The starting design is a nanobody modelled against a peptidase S24/S26A/S26B/S26C domain-containing protein from a Gammaproteobacteria bacterium, possibly just one domain of it.

Target sequence: MSDTDIKAQIEAELAQGSCAASELIALQVIGDSMEPEFKHGAIVVIDQDAVIRDRVYVLVMIEGGLALRQLLIEDERYIIQPLNDAYMHERQEVPQSALKGVIVQQTPPKGRRKDRIIYTYES

Starting nanobody: QVQLVESGGGLVQPGGRLRLSCAASGFTSAIEYMQWYRQSPGTERELVAAIDIESGATDYGDSVKGRFTISRDNAKTTVYLEMNSLKPEDTATYYCSADVGPIQYWGRGTQVTVSS

The predicted pose of the binder on its target:
């Protein structure tokens, strides 16, 4: 008997009214394409179930692998862009399926818990 | 499925007491730290209390020292915030959080209102 049947039932119940923490993953920032907001060596936390909204920071699949970008939503088009002006040539449209999650937290390079930044994306 | 569930909030008169609970479930790695934060409208969340789950070492925000106590159960899956001598300034949404490596998990919060 697999865990799939039990897990699926629990997940359905949690999804109905759940506000529990999502499955989160941590990734290290490589490179400087998202400076000044995300520096090389920072640790970001990705929520794969977060609401996709204009101007959130995303993990996205592009040619060459996974990248971190800012998402712009224009007329139901999904445009991703680096934050560093030197990389603006990497601005591109992607399908929604390329978006793998939203950055909800970072710890700057060599930062401590007190240095964490939490992204709620509320105005 | 990782989950933090706060309970025990409510309405209480100044000078009163409340005990908040935060139940952790679904964690596959050991929780290192758990904390209580609070937030009033228009302010940033502030740390209220923290506990190192393994050692039991505690830390408190200056405004609550001597009045609030954080503790954990024997199974180390639930933490408590015992709040005494409550003041109107303690009115806030109280959030539980847990550290597992680089990730900080958050609960939904429970409302505490201190009013006559």
């Amino acid at each position: 008997m697999s865990d799939t049947d039990i897990k699926a039932q629990i997940e359905a119940e949690l999804a109905q009214g759940s506000c529990a923490a999502s499955e989160l993953i941590a990734l290290q920032v490589i490179g400087d394409s998202m400076e000044p907001e995300f520096k090389h060596g920072a640790i970001v936390v990705i929520d794969q179930d977060a609401v996709i909204r204009d101007r959130v920071y995303v993990l996205v699949m592009i040619e060459g692998g996974l990248a971190l970008r800012q998402l712009l939503i224009e007329d139901e088009r999904y445009i991703i862009q680096p934050l560093n002006d030197a990389y603006m040539h990497e601005r591109q449209e992607v399908p929604q399926s390329a978006l793998k999650g939203v950055i909800v937290q970072q710890t700057p390079p060599k930062g401590r818990r007190k240095d964490r930044i939490i992204y709620t994306y509320e105005s | 499925q990782v989950q933090l569930v706060e309970s025990g909030g409510g309405l209480v008169q100044p000078g009163g007491r409340l005990r908040l609970s935060c139940a952790a479930s679904g964690f596959t790695s050991a929780i290192e730290y758990m904390q209580w934060y609070r937030q009033s409208p228009g302010t940033e969340r502030e740390l209220v209390a923290a506990i190192d789950i393994e050692s039991g070492a505690t830390d408190y925000g200056d405004s609550v020292k001597g009045r609030f106590t954080i503790s954990r159960d024997n199974a180390k899956t639930t933490v408590y915030l015992e709040m005494n001598s409550l003041k109107p300034e303690d009115t806030a949404t109280y959030y539980c959080s847990a550290d597992v490596g680089p990730i900080q998990y958050w609960g939904r919060g429970t409302q505490v209102t201190v009013s006559s």

Residues are numbered sequentially along each chain, without an antibody numbering scheme. Every structure and outcome here is a computational prediction, and none has been checked by experiment.

The binder sits on the target mainly through CDR3. Its Pro102, Ile103 and Tyr105 cover a hydrophobic patch made of the target's Leu24, Ile25, Ala26, Ile43 and Val45, while the backbone at binder positions 102 and 104 hydrogen-bonds to target Gln105. Nearby, binder Asp99 forms salt bridges with target Arg113 and Arg116, and Tyr33 of CDR1 rests against Arg113. All substitutions below are in the binder.

## Methionine at 104

What does Gln104Met do to a CDR3 residue that hydrogen-bonds to target Arg116 and, through its backbone, to target Gln105?

The variant ranks about level with the starting design, which remains the best design so far. The pose shifts, both hydrogen bonds disappear, and methionine lies against Arg116. Nonpolar contact may roughly repay the lost polar bonds.

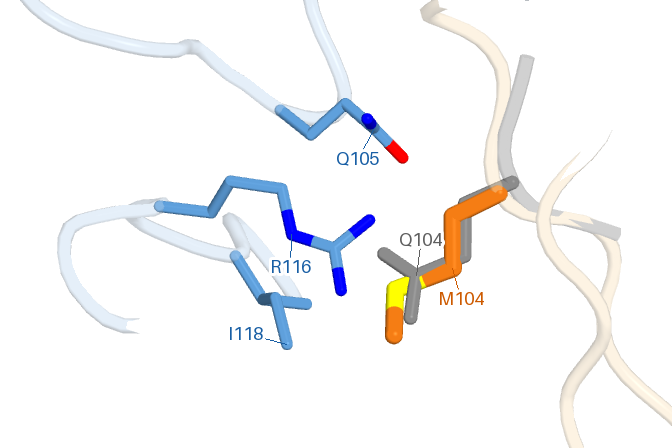
Gln104Met near target Gln105, Arg116 and Ile118, with the old side chain in gray, the new one in orange and target residues in blue. The close-ups each come from a single predicted structure, whose polar contacts are dashed; only those that persist from model to model count as bonds in the text.

## Tyrosine at 99

Binder Asp99 pairs with target Arg113 and Arg116, so how does Asp99Tyr fare?

The result is a large predicted loss, and the model cannot place the binder reliably. A bulky neutral ring probably makes a poor replacement for a compact negative charge beside two arginines.

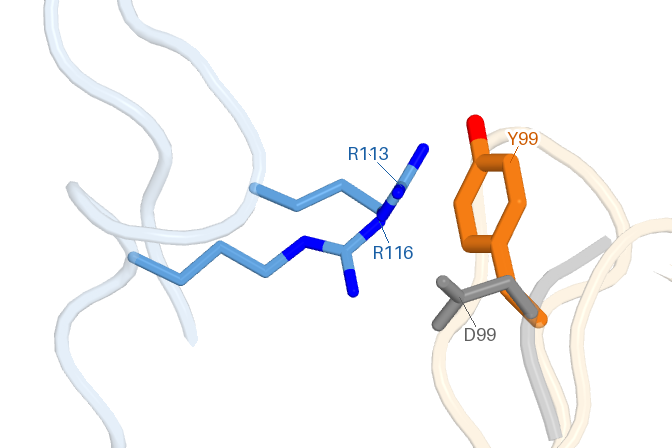
Asp99Tyr laid onto the earlier pose, beside target Arg113 and Arg116.

## Leucine at 105

What follows from Tyr105Leu, where the CDR3 tyrosine leans on target Leu24?

This variant ranks far lower, with an uncertain binding pose. Hydrophobicity alone is apparently not enough here, and leucine may lack the reach of tyrosine.

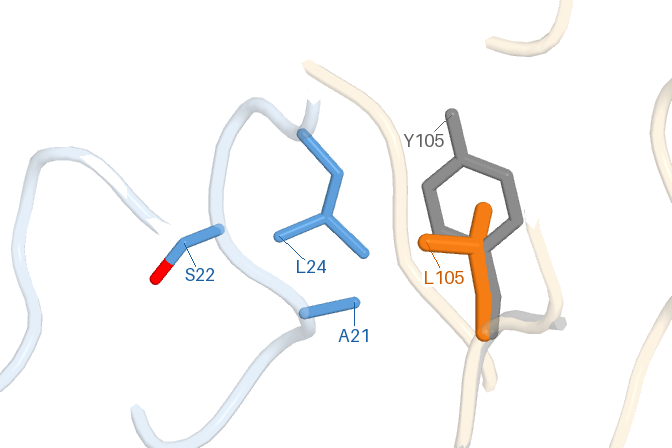
Tyr105Leu laid onto the earlier pose, near target Ala21, Ser22 and Leu24.

## Glutamate at 105

How does Tyr105Glu compare, putting an acid in place of the same ring on target Leu24?

It is plainly inferior to the starting design by the score. No dependable pose emerges, but a carboxylate would be expected to cover a leucine poorly.

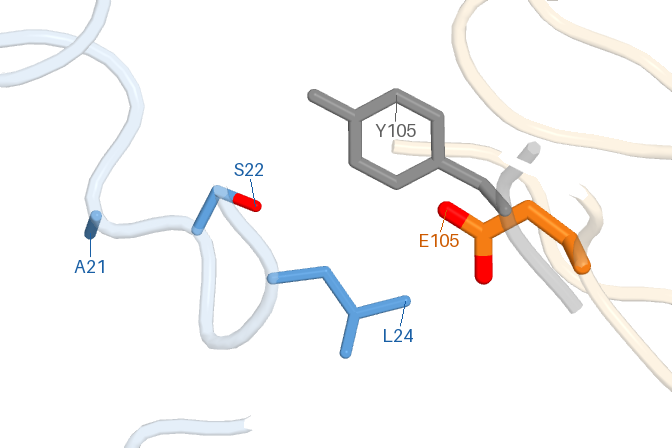
Tyr105Glu near target Ala21, Ser22 and Leu24.

## Changes in CDR1 and CDR3

What happens when Ala30Gly, Tyr33Trp, Pro102Trp and Gln104Met come together? Ala30 has no lasting target contact, Tyr33 touches Arg113, Pro102 touches Ala26 and Ile43, and Gln104 bonds to Gln105 and Arg116.

The combination brings a clear predicted gain and becomes the best design so far, carrying all four substitutions forward. In a shifted pose, Gly30 stays clear and Trp33 keeps the Arg113 contact. Trp102 meets target Ile43 and Thr107, Met104 meets Arg116 and Ile118, and both hold backbone bonds to Gln105. Binder Tyr37 reaches Ile118 and Asp59 pairs with target Lys114, while Asp99 loses its bridge to Arg113. Broader nonpolar coverage may explain the gain, but no single substitution can take the credit.

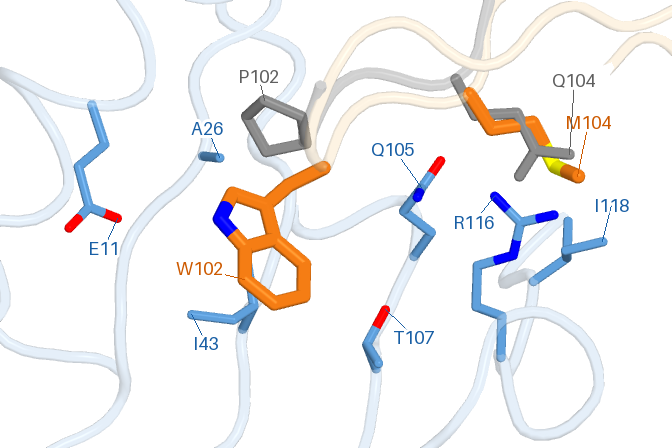
Pro102Trp and Gln104Met with target Ala26, Ile43, Gln105, Thr107, Arg116 and Ile118.

## Positions 59 and 102 to 104

What comes of Asp59Tyr, Trp102Met, Ile103Tyr and Met104Leu? Asp59 in CDR2 pairs with target Lys114, while the CDR3 trio spans the hydrophobic patch, Gln105, Thr107, Arg116 and Ile118.

The variant ranks far below the best design so far, and its placement is unreliable. It removes a charge and reshapes three central side chains at once, so the cause cannot be singled out.

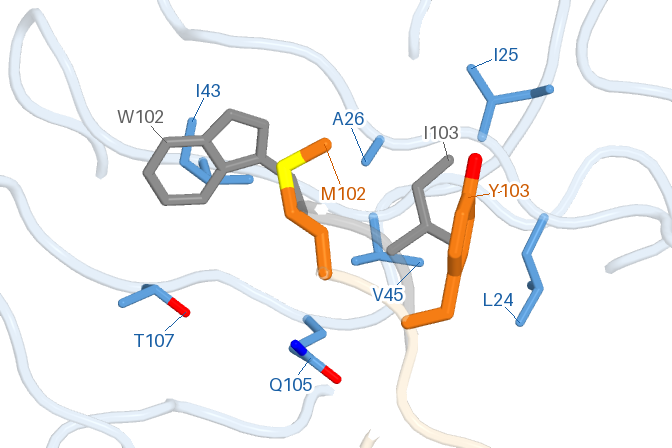
Ile103Tyr and Trp102Met by target Leu24, Ile25, Ala26, Ile43 and Val45.

## Arginine at 105

Tyr105 still rests on target Leu24, so what is the effect of Tyr105Arg?

The variant is plainly superior by the score, and Arg105 joins the best design so far. Arginine keeps the Leu24 contact, while the bridge from binder Asp59 to target Lys114 lapses. Its long side chain may cover Leu24 as tyrosine does and leucine or glutamate cannot, but the contacts do not explain the improvement.

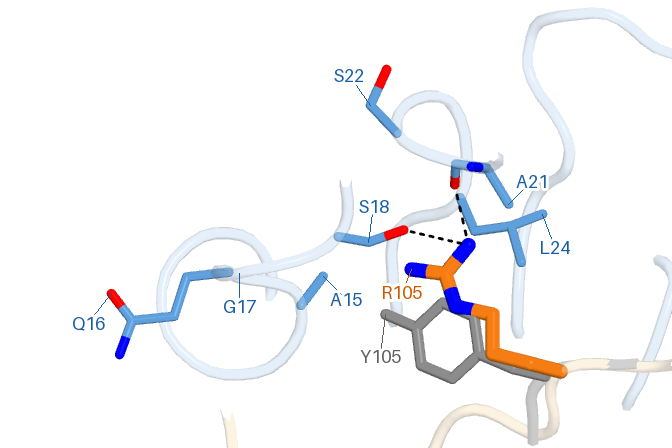
Tyr105Arg with target Leu24 and neighbors including Gln16, Ser18 and Ser22.

## Positions 102 to 105

How does CDR3 respond to Trp102Ile, Ile103Tyr, Met104Ile and Arg105Ala? Trp102 touches target Ala26, Ile43 and Thr107, and Ile103 touches Leu24, Ile25 and Val45. Met104 meets Gln105, Arg116 and Ile118, and Arg105 meets Leu24.

A large predicted loss follows. The pose moves, and Ile102 takes over the patch that Ile103 held. Tyr103 touches only Leu24, Ile104 touches Gln105 without the backbone bond, and Ala105 has no lasting contact. Binder Gln35 and Tyr37 gain hydrogen bonds to the target's arginines, but these apparently cannot offset the lost coverage of Ile43, Thr107 and Ile118.

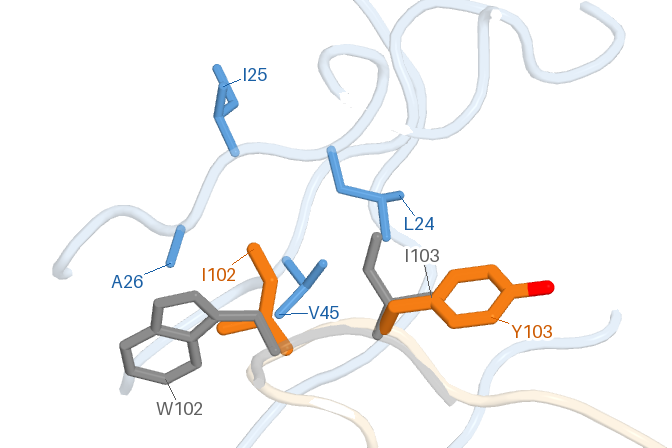
Trp102Ile and Ile103Tyr with target Leu24, Ile25, Ala26 and Val45.

## Serine at 30

Does Gly30Ser matter, at a CDR1 position with no stable target contact?

The score is essentially unchanged, and Gly30 stays. Although the pose shifts, serine also makes no lasting contact, which probably explains the indifference.

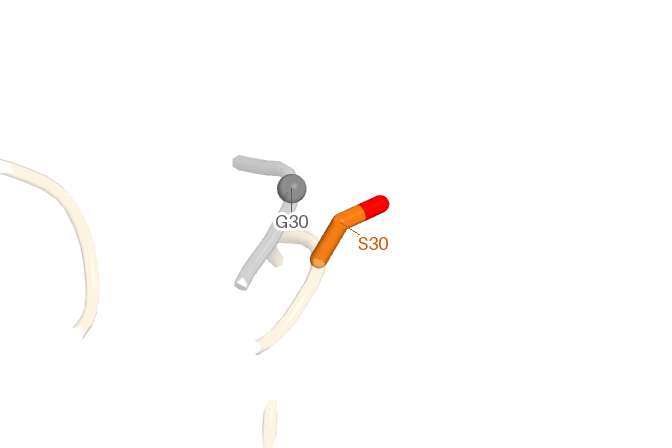
Gly30Ser, with no target residue close enough to be drawn.

## Positions 59, 99, 102 and 104

What do Asp59Gln, Asp99Glu, Trp102Val and Met104Gln do together? Asp59 grazes target Lys114, Asp99 pairs with Arg116, and Trp102 and Met104 bond to Gln105 while covering residues including Ile43 and Ile118.

The variant is far inferior by the score, and the model settles on no trustworthy pose. Reduced nonpolar surface at 102 and 104 is a plausible cause, though the two acid substitutions may contribute.

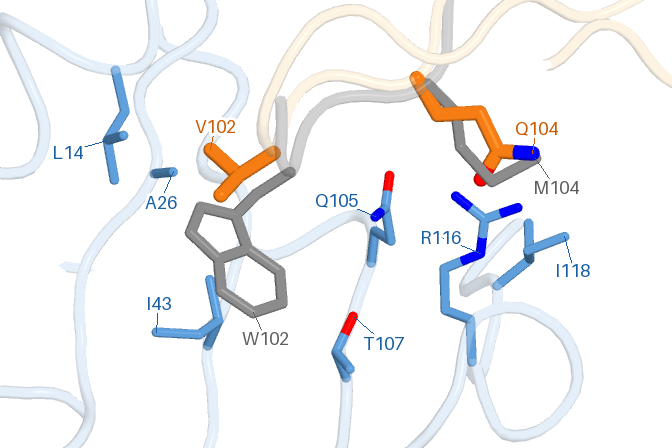
Trp102Val and Met104Gln laid onto the earlier pose, near target Ile43, Gln105, Thr107, Arg116 and Ile118.

## Leucine at 103

Ile103 sits against target Leu24, Ile25 and Val45, so what does the isomer swap Ile103Leu do?

It ranks far lower. Leucine keeps Leu24 and Val45 but loses Ile25, and as the pose shifts, binder Met104 loses its Ile118 contact and its backbone bond to Gln105. Asp99 regains its bridge to Arg113, without making up the difference. Isoleucine's branching next to the backbone probably helps hold this stretch of CDR3 in place.

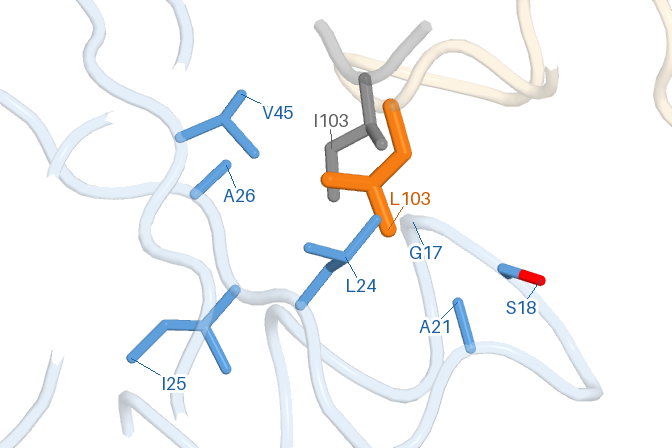
Ile103Leu with target Leu24, Ile25, Ala26 and Val45.

## Positions 29, 99, 103 and 104

What results from Ser29Ala, Asp99Ser, Ile103Leu and Met104Leu? Ser29 has no lasting target contact, Asp99 pairs with Arg116, Ile103 touches Leu24, Ile25 and Val45, and Met104 touches Gln105, Arg116 and Ile118.

The predicted loss is large. In a shifted pose, Ala29 remains clear and Ser99 hydrogen-bonds to both arginines without a salt bridge. Leu103 retains only Val45, and Leu104 loses Ile118 and the backbone bond. Binder Gln39 and Arg45 newly reach target Thr120 and Ile118, respectively. Ile103Leu is very costly alone and could account for much of this.

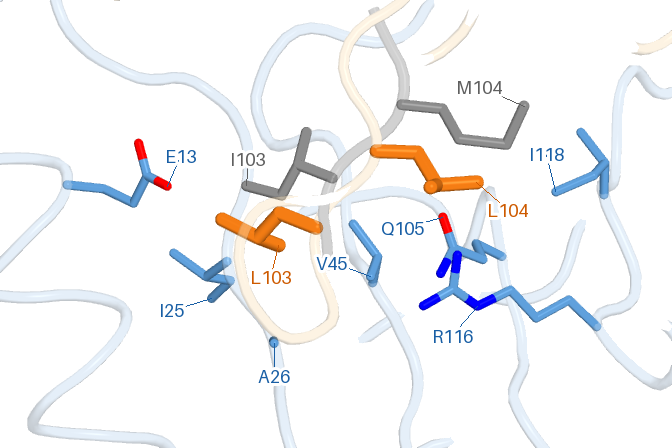
Ile103Leu and Met104Leu with target Ile25, Val45, Gln105, Arg116 and Ile118.

## Positions 99 and 105

How do Asp99Glu and Arg105Tyr fare, where Asp99 pairs with target Arg116 and Arg105 touches target Leu24?

The variant falls far lower in rank. Glu99 bridges to both arginines and Tyr105 keeps Leu24, but the pose shifts and binder Met104 leaves Ile118. Restoring tyrosine undoes an earlier gain, and the longer acid may also displace the loop. An extra salt bridge does not guarantee a better design.

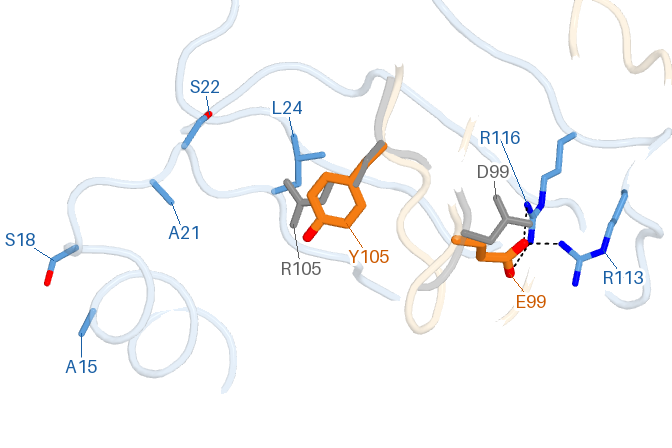
Asp99Glu and Arg105Tyr with target Leu24, Arg113 and Arg116.

## Positions 33, 35, 50 and 102

What is the outcome of Trp33Lys, Gln35Glu, Ala50Tyr and Trp102Ile? Trp33 lies against target Arg113, Gln35 brushes Arg113 and Arg116, Ala50 brushes Arg113, and Trp102 covers Ala26, Ile43 and Thr107.

By the score this variant is much inferior, and its pose is uncertain. Lysine beside Arg113 could be repulsive and both interface tryptophans are gone, but the four effects cannot be separated.

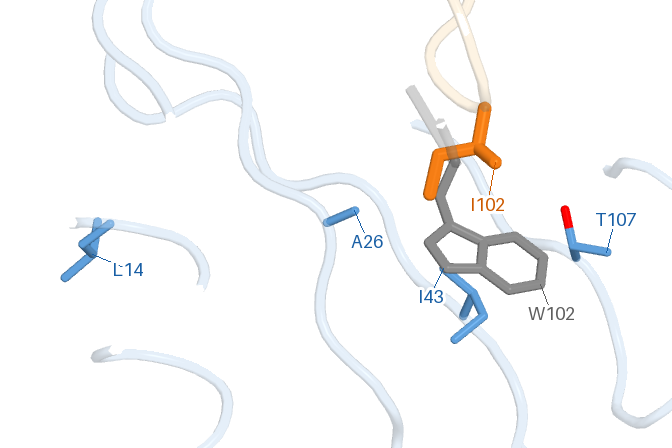
Trp102Ile near target Leu14, Ala26, Ile43 and Thr107.

## Positions 104 and 105

What about Met104Gln with Arg105Val, where methionine touches target Gln105, Arg116 and Ile118, and arginine touches Leu24?

The pair gives a large predicted loss and no reliable placement. Glutamine and methionine ranked alike in the starting design, which casts suspicion on the short valine. Met104 has since gained the Ile118 contact, however, so both may matter.

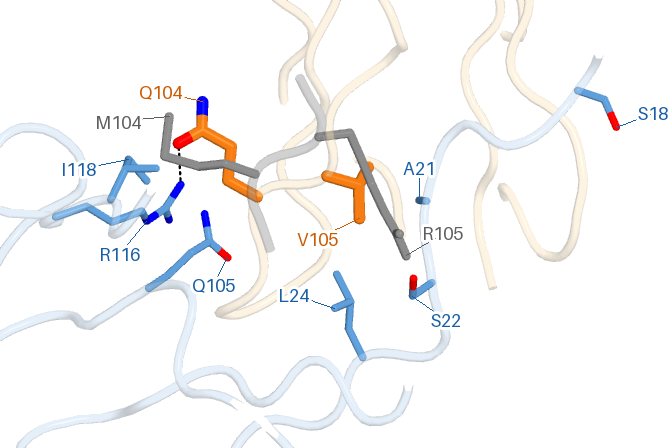
Met104Gln and Arg105Val near target Leu24, Gln105, Arg116 and Ile118.

## Positions 50 and 57

What do Ala50Met and Ala57Ser do in CDR2, where Ala50 only skims target Arg113 and Ala57 has no lasting contact?

The variant ranks far higher and becomes the best design so far. Met50 now lies against Arg113, while Ser57 stays clear. With a shift in pose, binder Glu32 pairs with Arg113, Asp59 pairs again with Lys114, and Gln39 hydrogen-bonds to target Thr120. Methionine may fill a gap beside Arg113, though neither substitution is tested alone.

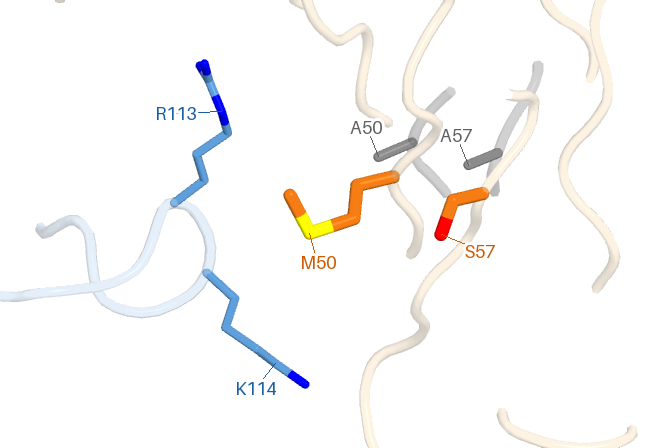
Ala50Met and Ala57Ser with target Arg113 and Lys114.

## The resulting design

That variant is the best overall, ranking far above the start with a confidently predicted interface. It carries Ala30Gly, Tyr33Trp, Ala50Met, Ala57Ser, Pro102Trp, Gln104Met and Tyr105Arg.

Final nanobody: QVQLVESGGGLVQPGGRLRLSCAASGFTSGIEWMQWYRQSPGTERELVAMIDIESGSTDYGDSVKGRFTISRDNAKTTVYLEMNSLKPEDTATYYCSADVGWIMRWGRGTQVTVSS

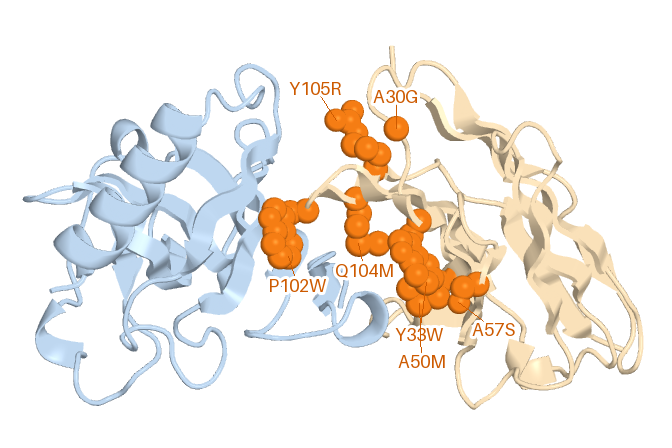
The whole final complex, with the target in pale blue, the binder in pale orange and side chains that differ from the start as orange spheres.

## What the target wants

On the target's hydrophobic strands, the predictions favor a closely fitted CDR3. Binder position 103 wants isoleucine against Leu24 and Val45, and 105 wants a long side chain over Leu24, with arginine ahead of tyrosine. Trp102 and Met104, supported only as part of a combination, extend coverage to Ile43, Thr107 and Ile118 while keeping backbone bonds to Gln105.

Around the target's Arg113, Lys114 and Arg116, the predictions favor acids alongside large nonpolar side chains. Binder Asp99, Glu32 and Asp59 supply the salt bridges, and Trp33 and Met50 flank Arg113. Framework residues Gln39, Arg45, Leu47 and Trp106 add contacts with the target's Lys114, Ile118 and Thr120.

The substitutions to avoid are tyrosine at 99, leucine at 103, and leucine or glutamate at 105. Variants that replace Trp102 also rank far lower, though always with other changes. Extra polar bonds are a poor trade in these predictions when they come at the cost of the CDR3 fit.